Mutating a minibinder against an aphid zinc-finger domain

A tryptophan sits in the helical part of this binding site, offering a broad aromatic face among a tyrosine, a glutamate and several lysines. The target is a SPIN-DOC-like zinc-finger domain-containing protein from Aphidinae, possibly a single domain of it, and the binder is a helical minibinder of 86 residues.

Target sequence: MNVSKKRKIDSECRVFQHKWINQYFVIENKGKVMCLVCRELISVLKEYNIKWHYESKHKVKYDSLYGQLREIEVNKLQ

Starting binder: SLLDLSGLNPRERRVLLLIAAAIERLIEEEGEIEEVTDEFMDRVHDAMYQIFKDNRFTEGREIVMDRVHQYMVRRLGPAFVDWVNN

Modelled complex:
Amino acid sequence: MNVSKKRKIDSECRVFQHKWINQYFVIENKGKVMCLVCRELISVLKEYNIKWHYESKHKVKYDSLYGQLREIEVNKLQ
Amino acid sequence: SLLDLSGLNPRERRVLLLIAAAIERLIEEEGEIEEVTDEFMDRVHDAMYQIFKDNRFTEGREIVMDRVHQYMVRRLGPAFVDWVNN
């Protein structure tokens, strides 16, 4: 049986993605993810876990910030 | 027993029950779950979010989502825990 082995570089390699900073208000810290809003650590570099955290705790407050205003808030919380 | 309904107001309880029922339908559609996959979890997330939208539910998402996570741990055991941590 020929199983197509696709490279899941983004998900398999557990690489922090820069777009998550503005999407979810997070930064990378020593191979883990830190939430800029509440400073909780997310130990696995996995978008699902980061997204779940943001959606459960911060989405209601922060989804109204768009574009430059969102970038300013991200920079302020860093 | 697998669902912890304690400390929830009536709207939170109803929404959590709806989400748990949706998860059980998704598990049934998979048949026997030996491994949790990204695709399965995408379906869980989509179902949960659709239920939030259909019920105009915004306040209380944190506690409901915590209980959904707890339910997934209890219902799927090591398969879910391994997926979360890897």

All the structures and binding effects here come from computation, and none has been measured.

At the start, the binder's second helix sets Met41 against target Tyr48, Met48 against target Trp52, and His45 and Tyr49 against target Glu55. From the third helix, Met65 and Val68 reach target Trp52, and Glu62 forms a salt bridge with target Lys57. Near the binder's end, Trp83, Val84 and Asn86 make backbone hydrogen bonds to target Lys46, Asn49 and Arg14, respectively. Each mutant is built from, and compared with, the best design so far, called the working design. Mutations are always in the binder.

1. In predicted binding, is the H45D, M65F mutant an improvement or a regression? Result: a large regression. His45 had hydrogen-bonded to target Glu55, and Met65 had lain against target Trp52, Glu55 and Ser56. The mutant cannot be placed reliably, so its contacts are unknown. Aspartate may repel Glu55, but the two mutations cannot be judged separately. The starting binder remains the working design.

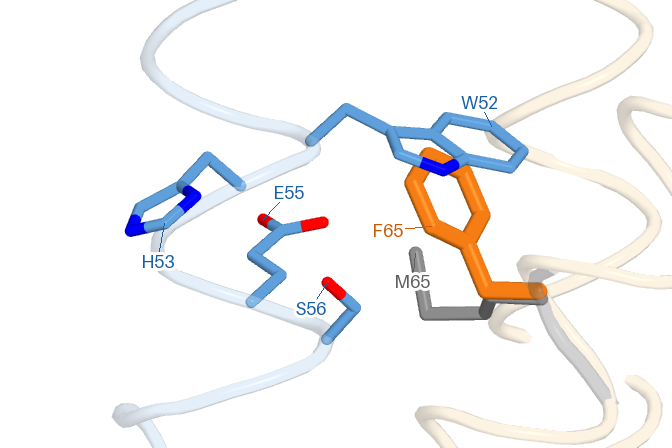
M65F overlaid on the earlier pose beside target Trp52, His53, Glu55 and Ser56, with the old side chain gray, the new one orange and target residues blue. Dashes in these pictures mark polar contacts in a single prediction; some don't hold up in repeat predictions, and the text doesn't count them.

2. What impact do H45F and W83F have on predicted binding strength? Result: it decreases sharply. Again no trustworthy pose emerges. Phenylalanine cannot supply the hydrogen bond from His45 to target Glu55, and it is smaller than Trp83, which rested against target Lys46 and Tyr48. Either change could be responsible on this evidence, and neither is kept.

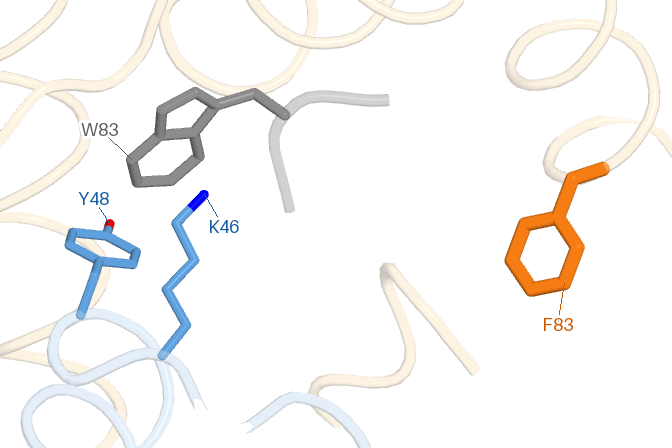
W83F overlaid on the earlier pose, near target Lys46 and Tyr48.

3. What does W83F alone do to the modelled complex? Result: it strengthens it greatly. Phe83, in the fourth helix, keeps the backbone hydrogen bond to target Lys46 and the packing against Lys46 and Tyr48. The pose shifts, bringing binder His45 against target Lys51 and Glu55, and binder Arg61 against target Val60. The smaller ring may let the binder settle more closely. This also points to Phe45 as the problem in mutant 2. W83F enters the working design.

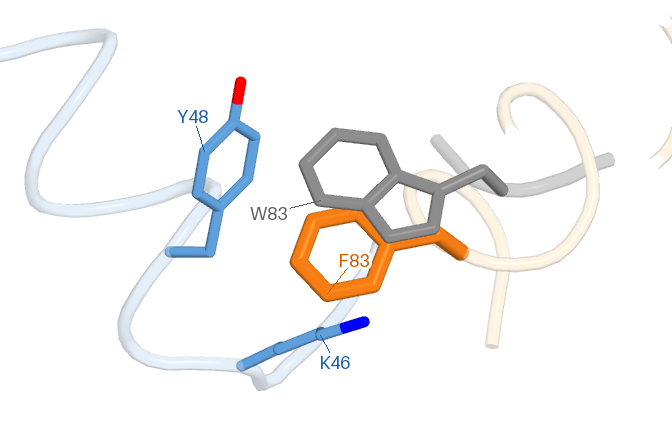
W83F with target Lys46 and Tyr48.

4. Is Y49R predicted to be a favourable change for binding? Result: no, unfavourable. Tyr49 lay against target Glu55 and Lys59, whereas Arg49 finds no lasting partner. Binder Met72 and His45 gain contact with target Trp52, but binder His69 loses its hydrogen bond and packing with target Tyr48. In this setting, arginine seems to give up the ring's packing without earning a salt bridge. Tyr49 stays.

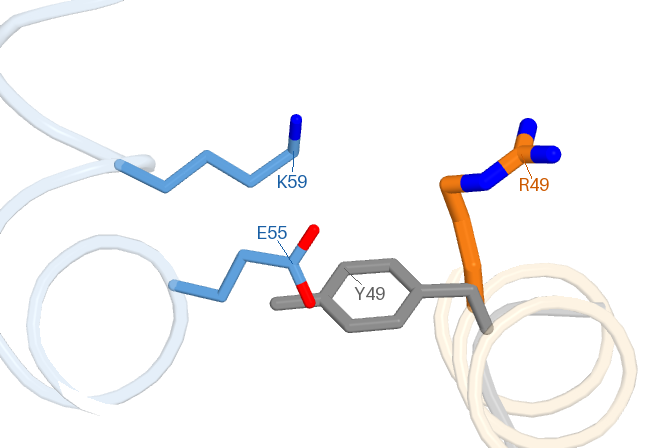
Y49R with target Glu55 and Lys59.

5. Weaker or stronger in prediction: the binder with H45M? Result: stronger. His45 touched target Lys51 and Glu55 and hydrogen-bonded to the latter. Met45 gives up that bond but extends its reach to target Tyr48 and Trp52. The pose shifts, and binder His69 loses its contacts with those two rings. A flexible, nonpolar chain plausibly fits this spot better than rigid phenylalanine or short, charged aspartate. H45M is carried forward.

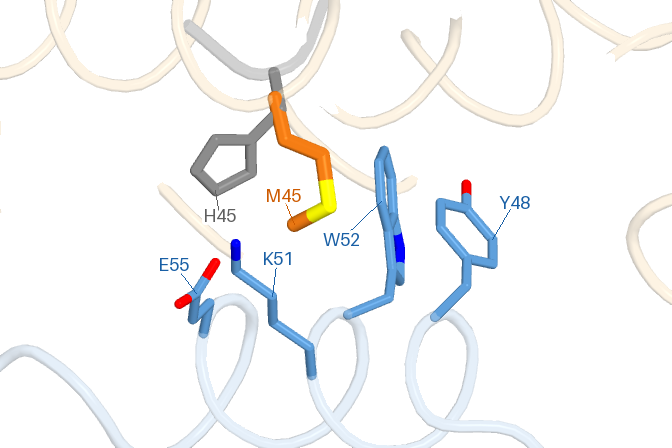
H45M with target Tyr48, Lys51, Trp52 and Glu55.

6. With M72L, does predicted binding drop? Result: no, it holds about steady. Neither methionine nor leucine at this third-helix position keeps a consistent contact with the target, so exchanging one nonpolar chain for another probably leaves the interface undisturbed. The working design keeps Met72.

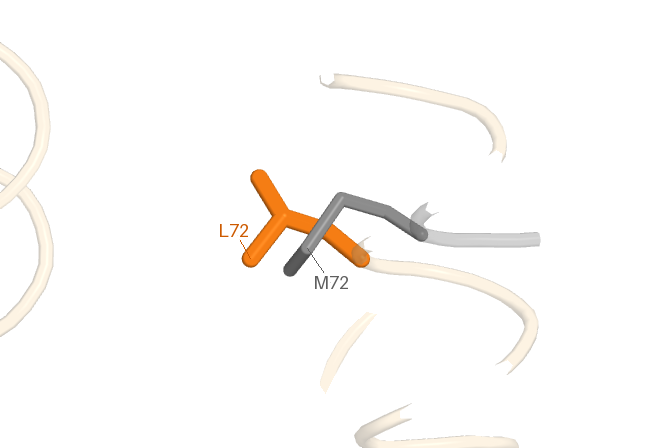
M72L, with no target residue near enough to draw.

7. Is M65T a predicted improvement or regression? Result: a large regression. Met65 spans target Trp52, Glu55 and Ser56, but Thr65 reaches only Ser56, and the pose shifts. Threonine is apparently too short to cover the tryptophan, and its branching close to the backbone also suits a helix poorly. The mutation is discarded.

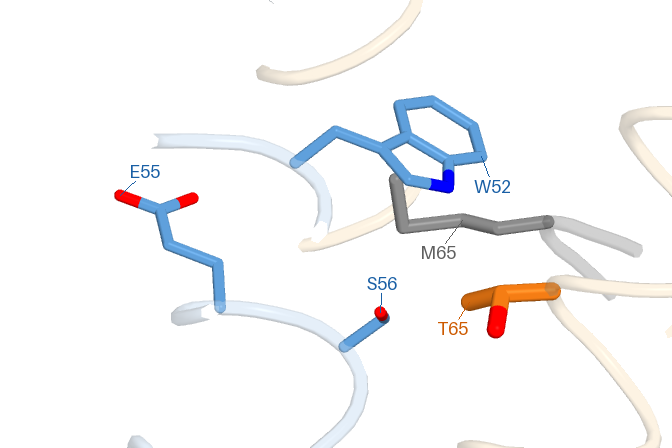
M65T with target Trp52, Glu55 and Ser56.

8. How does D42W affect predicted binding strength? Result: it falls steeply. Asp42, in the second helix, has no persistent target contact, while Trp42 presses against target Glu47, Tyr48 and Lys51. The added contacts alone do not explain the loss. Since the pose moves, the bulky ring may be pushing the binder out of a better fit. Asp42 stays.

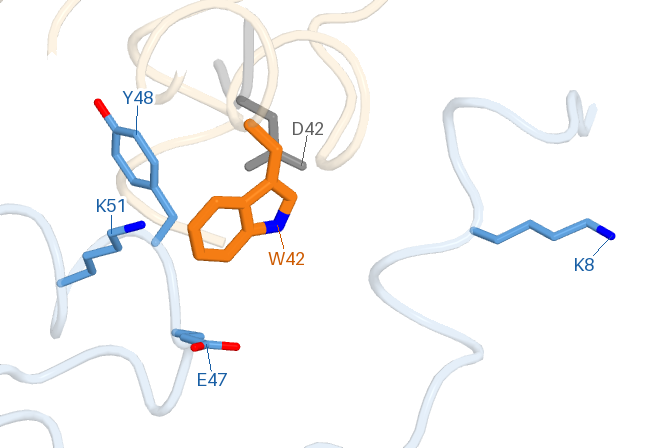
D42W with target Lys8, Glu47, Tyr48 and Lys51.

9. What do E35V and E39S do to the strength of the modelled complex? Result: nothing notable. Loop position 35 has no regular target partner as either glutamate or valine. Glu39, in the second helix, only grazes target Lys8, and serine loses that touch. Both charges seem peripheral to the interface, and the working design is unchanged.

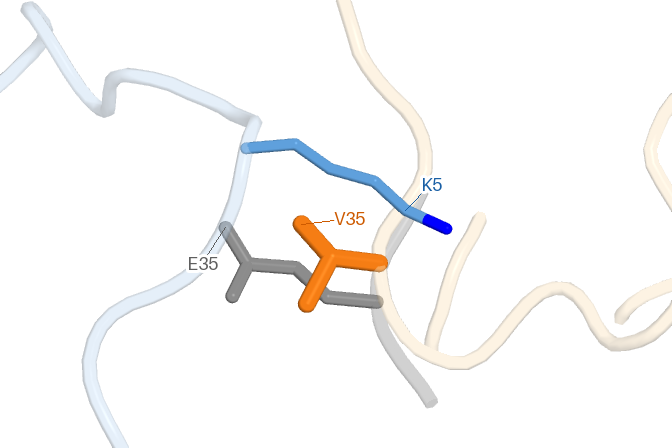
E35V with target Lys5.

10. Are Y49R and M65F together predicted to favour binding? Result: yes, they are favourable. Tyr49 had rested on target Lys59. Arg49 now forms a salt bridge with target Glu55, although it lies near the positive charges of target Lys51 and Lys59. Phe65 covers target Trp52, Glu55 and Ser56 as methionine did, adding an aromatic face beside the tryptophan. The pose shifts, and binder Asp42 pairs with target Lys51. Y49R was unfavourable in mutant 4, so its effect may depend on neighbours such as Met45 and Phe65, or Phe65 may outweigh it. Neither mutation can claim the gain alone, and both join the working design.

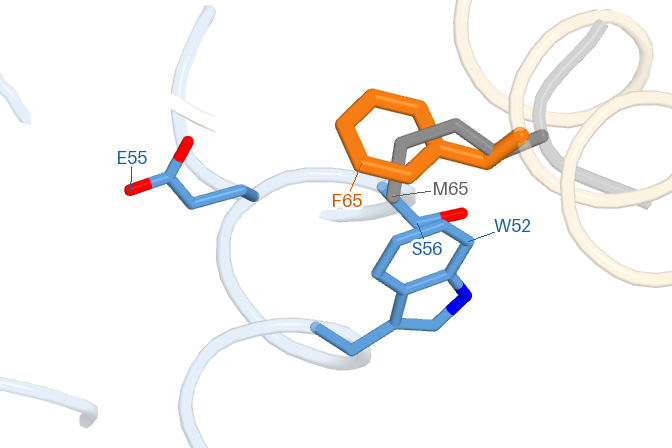
M65F with target Trp52, Glu55 and Ser56.

11. Weaker or stronger in the model: the binder with F65M and H69R? Result: much weaker. Met65 meets the same target residues as Phe65, and Arg69 lies against target Trp52, which His69 only brushed. Binder Met72 also reaches Trp52, and binder Glu62 gains a backbone hydrogen bond with target Ser56. These contacts do not account for the decline. Losing the ring or adding positive charge near a lysine-rich surface could each contribute. Both mutations are dropped.

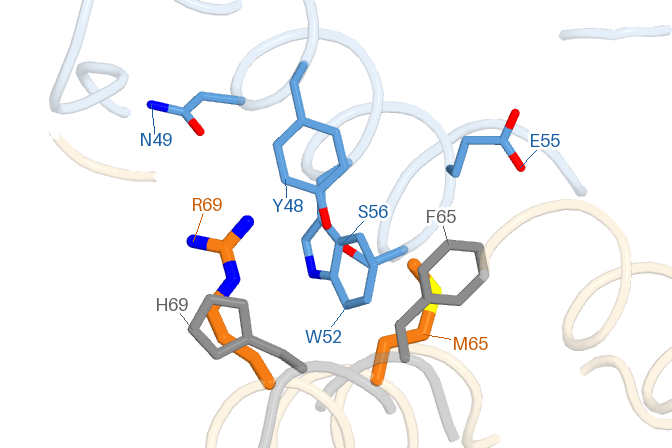
F65M and H69R with target Tyr48, Asn49, Trp52, Glu55 and Ser56.

12. Does E35Q lower predicted binding? Result: no, it stays about level. Glu35 has no stable contact, and Gln35 makes only glancing contact with target Met1. As in mutant 9, the charge on this loop residue appears to matter little. Glu35 is retained.

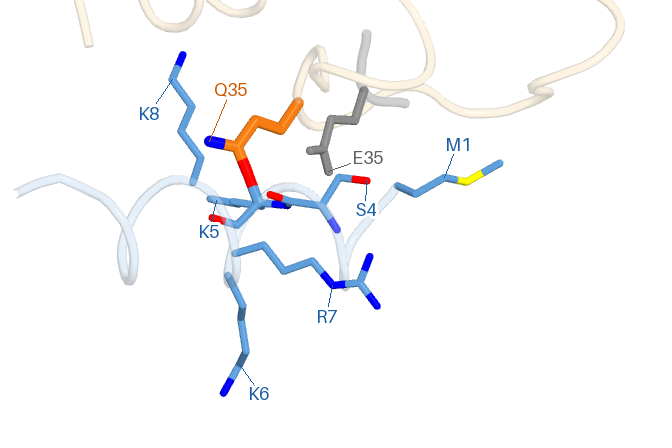
E35Q with target Met1 and the stretch from Ser4 to Lys8.

13. For predicted binding, is the D38N, F83E mutant an improvement or a regression? Result: a regression. In the second helix, Asp38 only skimmed target Lys46 and Tyr48, while Asn38 hydrogen-bonds to the Tyr48 backbone. Glu83 leaves Lys46 and Tyr48 and hydrogen-bonds to target Ser43 instead. The shifted binder gains contacts, including a salt bridge from its Glu35 to target Lys46, but its Met45 loses target Tyr48, and its Thr58 and Arg61 lose target Val60. The new polar bonds may be poor compensation for lost packing, though neither mutation is isolated. Neither is kept.

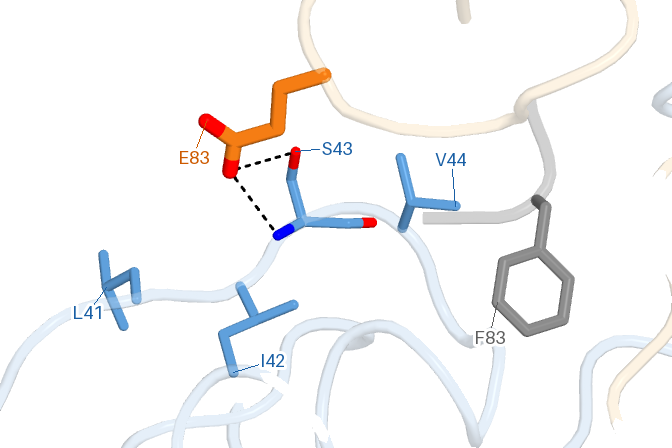
F83E, with the old binder overlaid on the new pose, beside target Leu41, Ile42, Ser43 and Val44.

14. What is the impact of R49H and F65Y on predicted binding strength? Result: it is essentially unaffected. His49 loses the salt bridge to target Glu55, escapes the like-charge crowding and only just reaches target Lys59. Tyr65 preserves the ring's contacts and adds a hydrogen bond to Glu55. Binder Asp42 parts from target Lys51, and binder Thr58 from target Val60. Gains and losses may cancel, and the working design stays as it is.

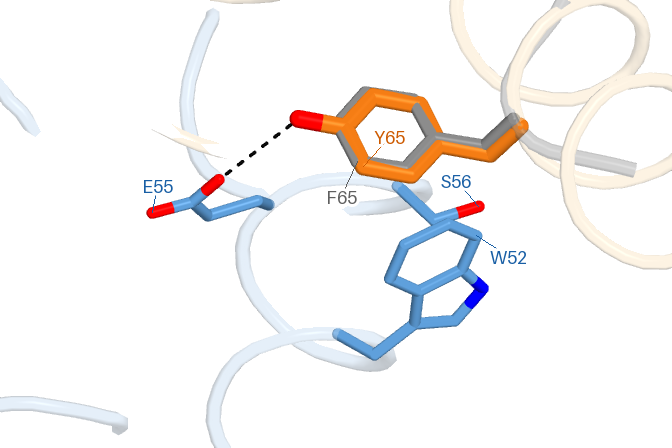
F65Y with target Trp52, Glu55 and Ser56.

15. What do E62L and F83I do to the computed complex? Result: they weaken it severely. No dependable pose is found. Leucine cannot reproduce the salt bridge from Glu62 to target Lys57, and isoleucine lacks the flat ring that Phe83 lays against target Lys46 and Tyr48. Either loss could matter, and both mutations are set aside.

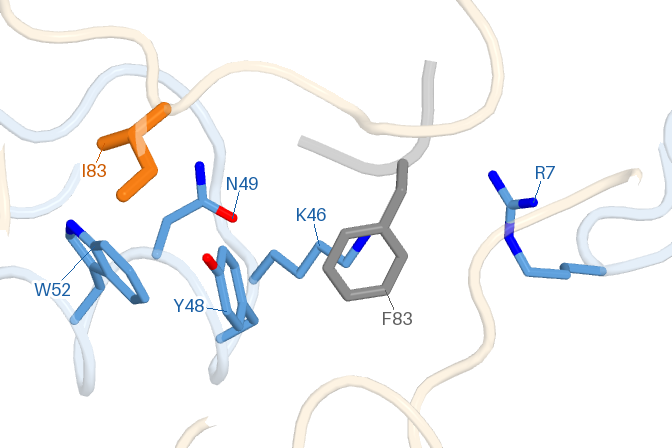
F83I overlaid on the earlier pose, near target Arg7, Lys46, Tyr48, Asn49 and Trp52.

16. Is the pair R49E and F65V expected to favour binding? Result: no, it is strongly unfavourable. The mutant's placement is too uncertain to reveal contacts. Glu49 would put a negative charge where arginine paired with target Glu55. Val65 is short and branched like Thr65 in mutant 7, and may likewise leave target Trp52 uncovered. Their shares of the loss are unknown, and neither is adopted.

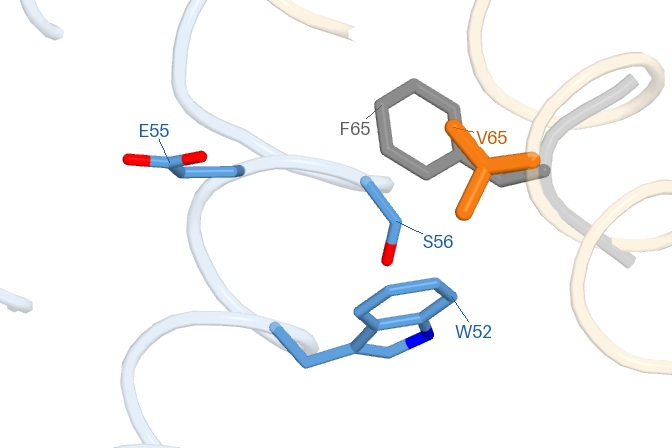
F65V overlaid on the earlier pose, near target Trp52, Glu55 and Ser56.

17. Weaker or stronger in prediction: the binder with M41W? Result: far weaker. Met41 rests against target Tyr48, whereas the tryptophan mutant yields no credible pose. The large, rigid ring probably does not fit the space that methionine occupies. Met41 stays.

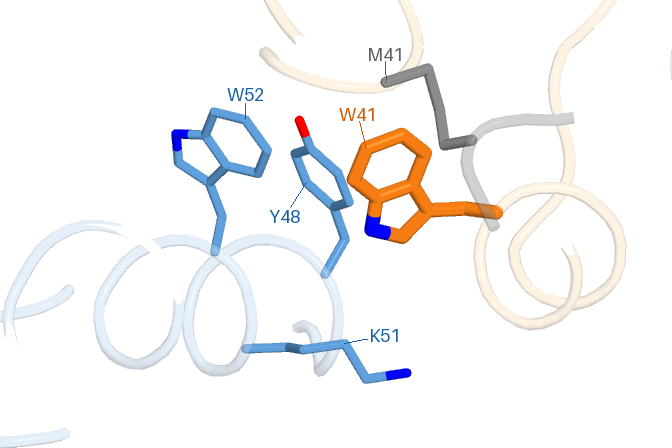
M41W overlaid on the earlier pose, near target Tyr48, Lys51 and Trp52.

The best design overall is mutant 10, carrying H45M, Y49R, M65F and W83F. Its interface is modelled with confidence, and it is predicted to bind far better than the starting binder.

Final binder: SLLDLSGLNPRERRVLLLIAAAIERLIEEEGEIEEVTDEFMDRVMDAMRQIFKDNRFTEGREIVFDRVHQYMVRRLGPAFVDFVNN

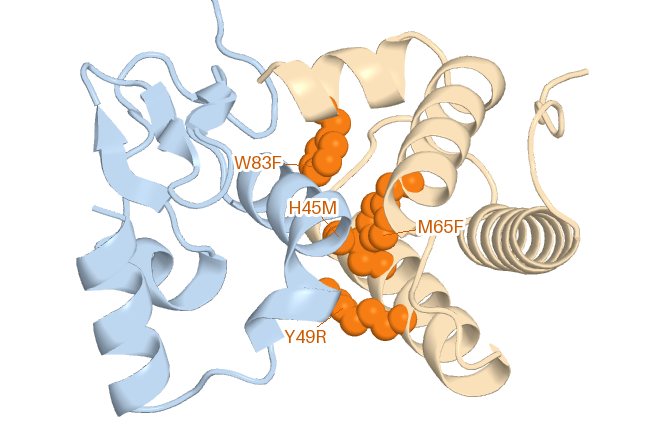
The whole final complex, with the target pale blue, the binder pale orange and side chains that differ from the start shown as orange spheres.

The predictions favour well-fitted nonpolar cover for target Tyr48 and Trp52. On the binder, that means flexible methionines at 41 and 45, phenylalanine rather than tryptophan at 83, and a large side chain at 65. Phenylalanine serves there, and tyrosine performs comparably when paired with His49. Binder Met48 and Val68 complete the cover of Trp52, though neither is varied.

Around this core, the favoured design pairs binder Asp42 with target Lys51, binder Glu62 with target Lys57, and binder Arg49 with target Glu55, the last depending on context. It also keeps the backbone hydrogen bonds from binder positions 83, 84 and 86. Positions 35, 39 and 72 appear tolerant of the changes tried.

The predictions argue against tryptophan at 41 or 42, phenylalanine at 45, and short, branched side chains at 65. With less certainty, since the evidence comes from double mutants, they also discourage acidic residues at 45 or 49 facing target Glu55, arginine at 69, and giving up the ring at 83 or the charge at 62.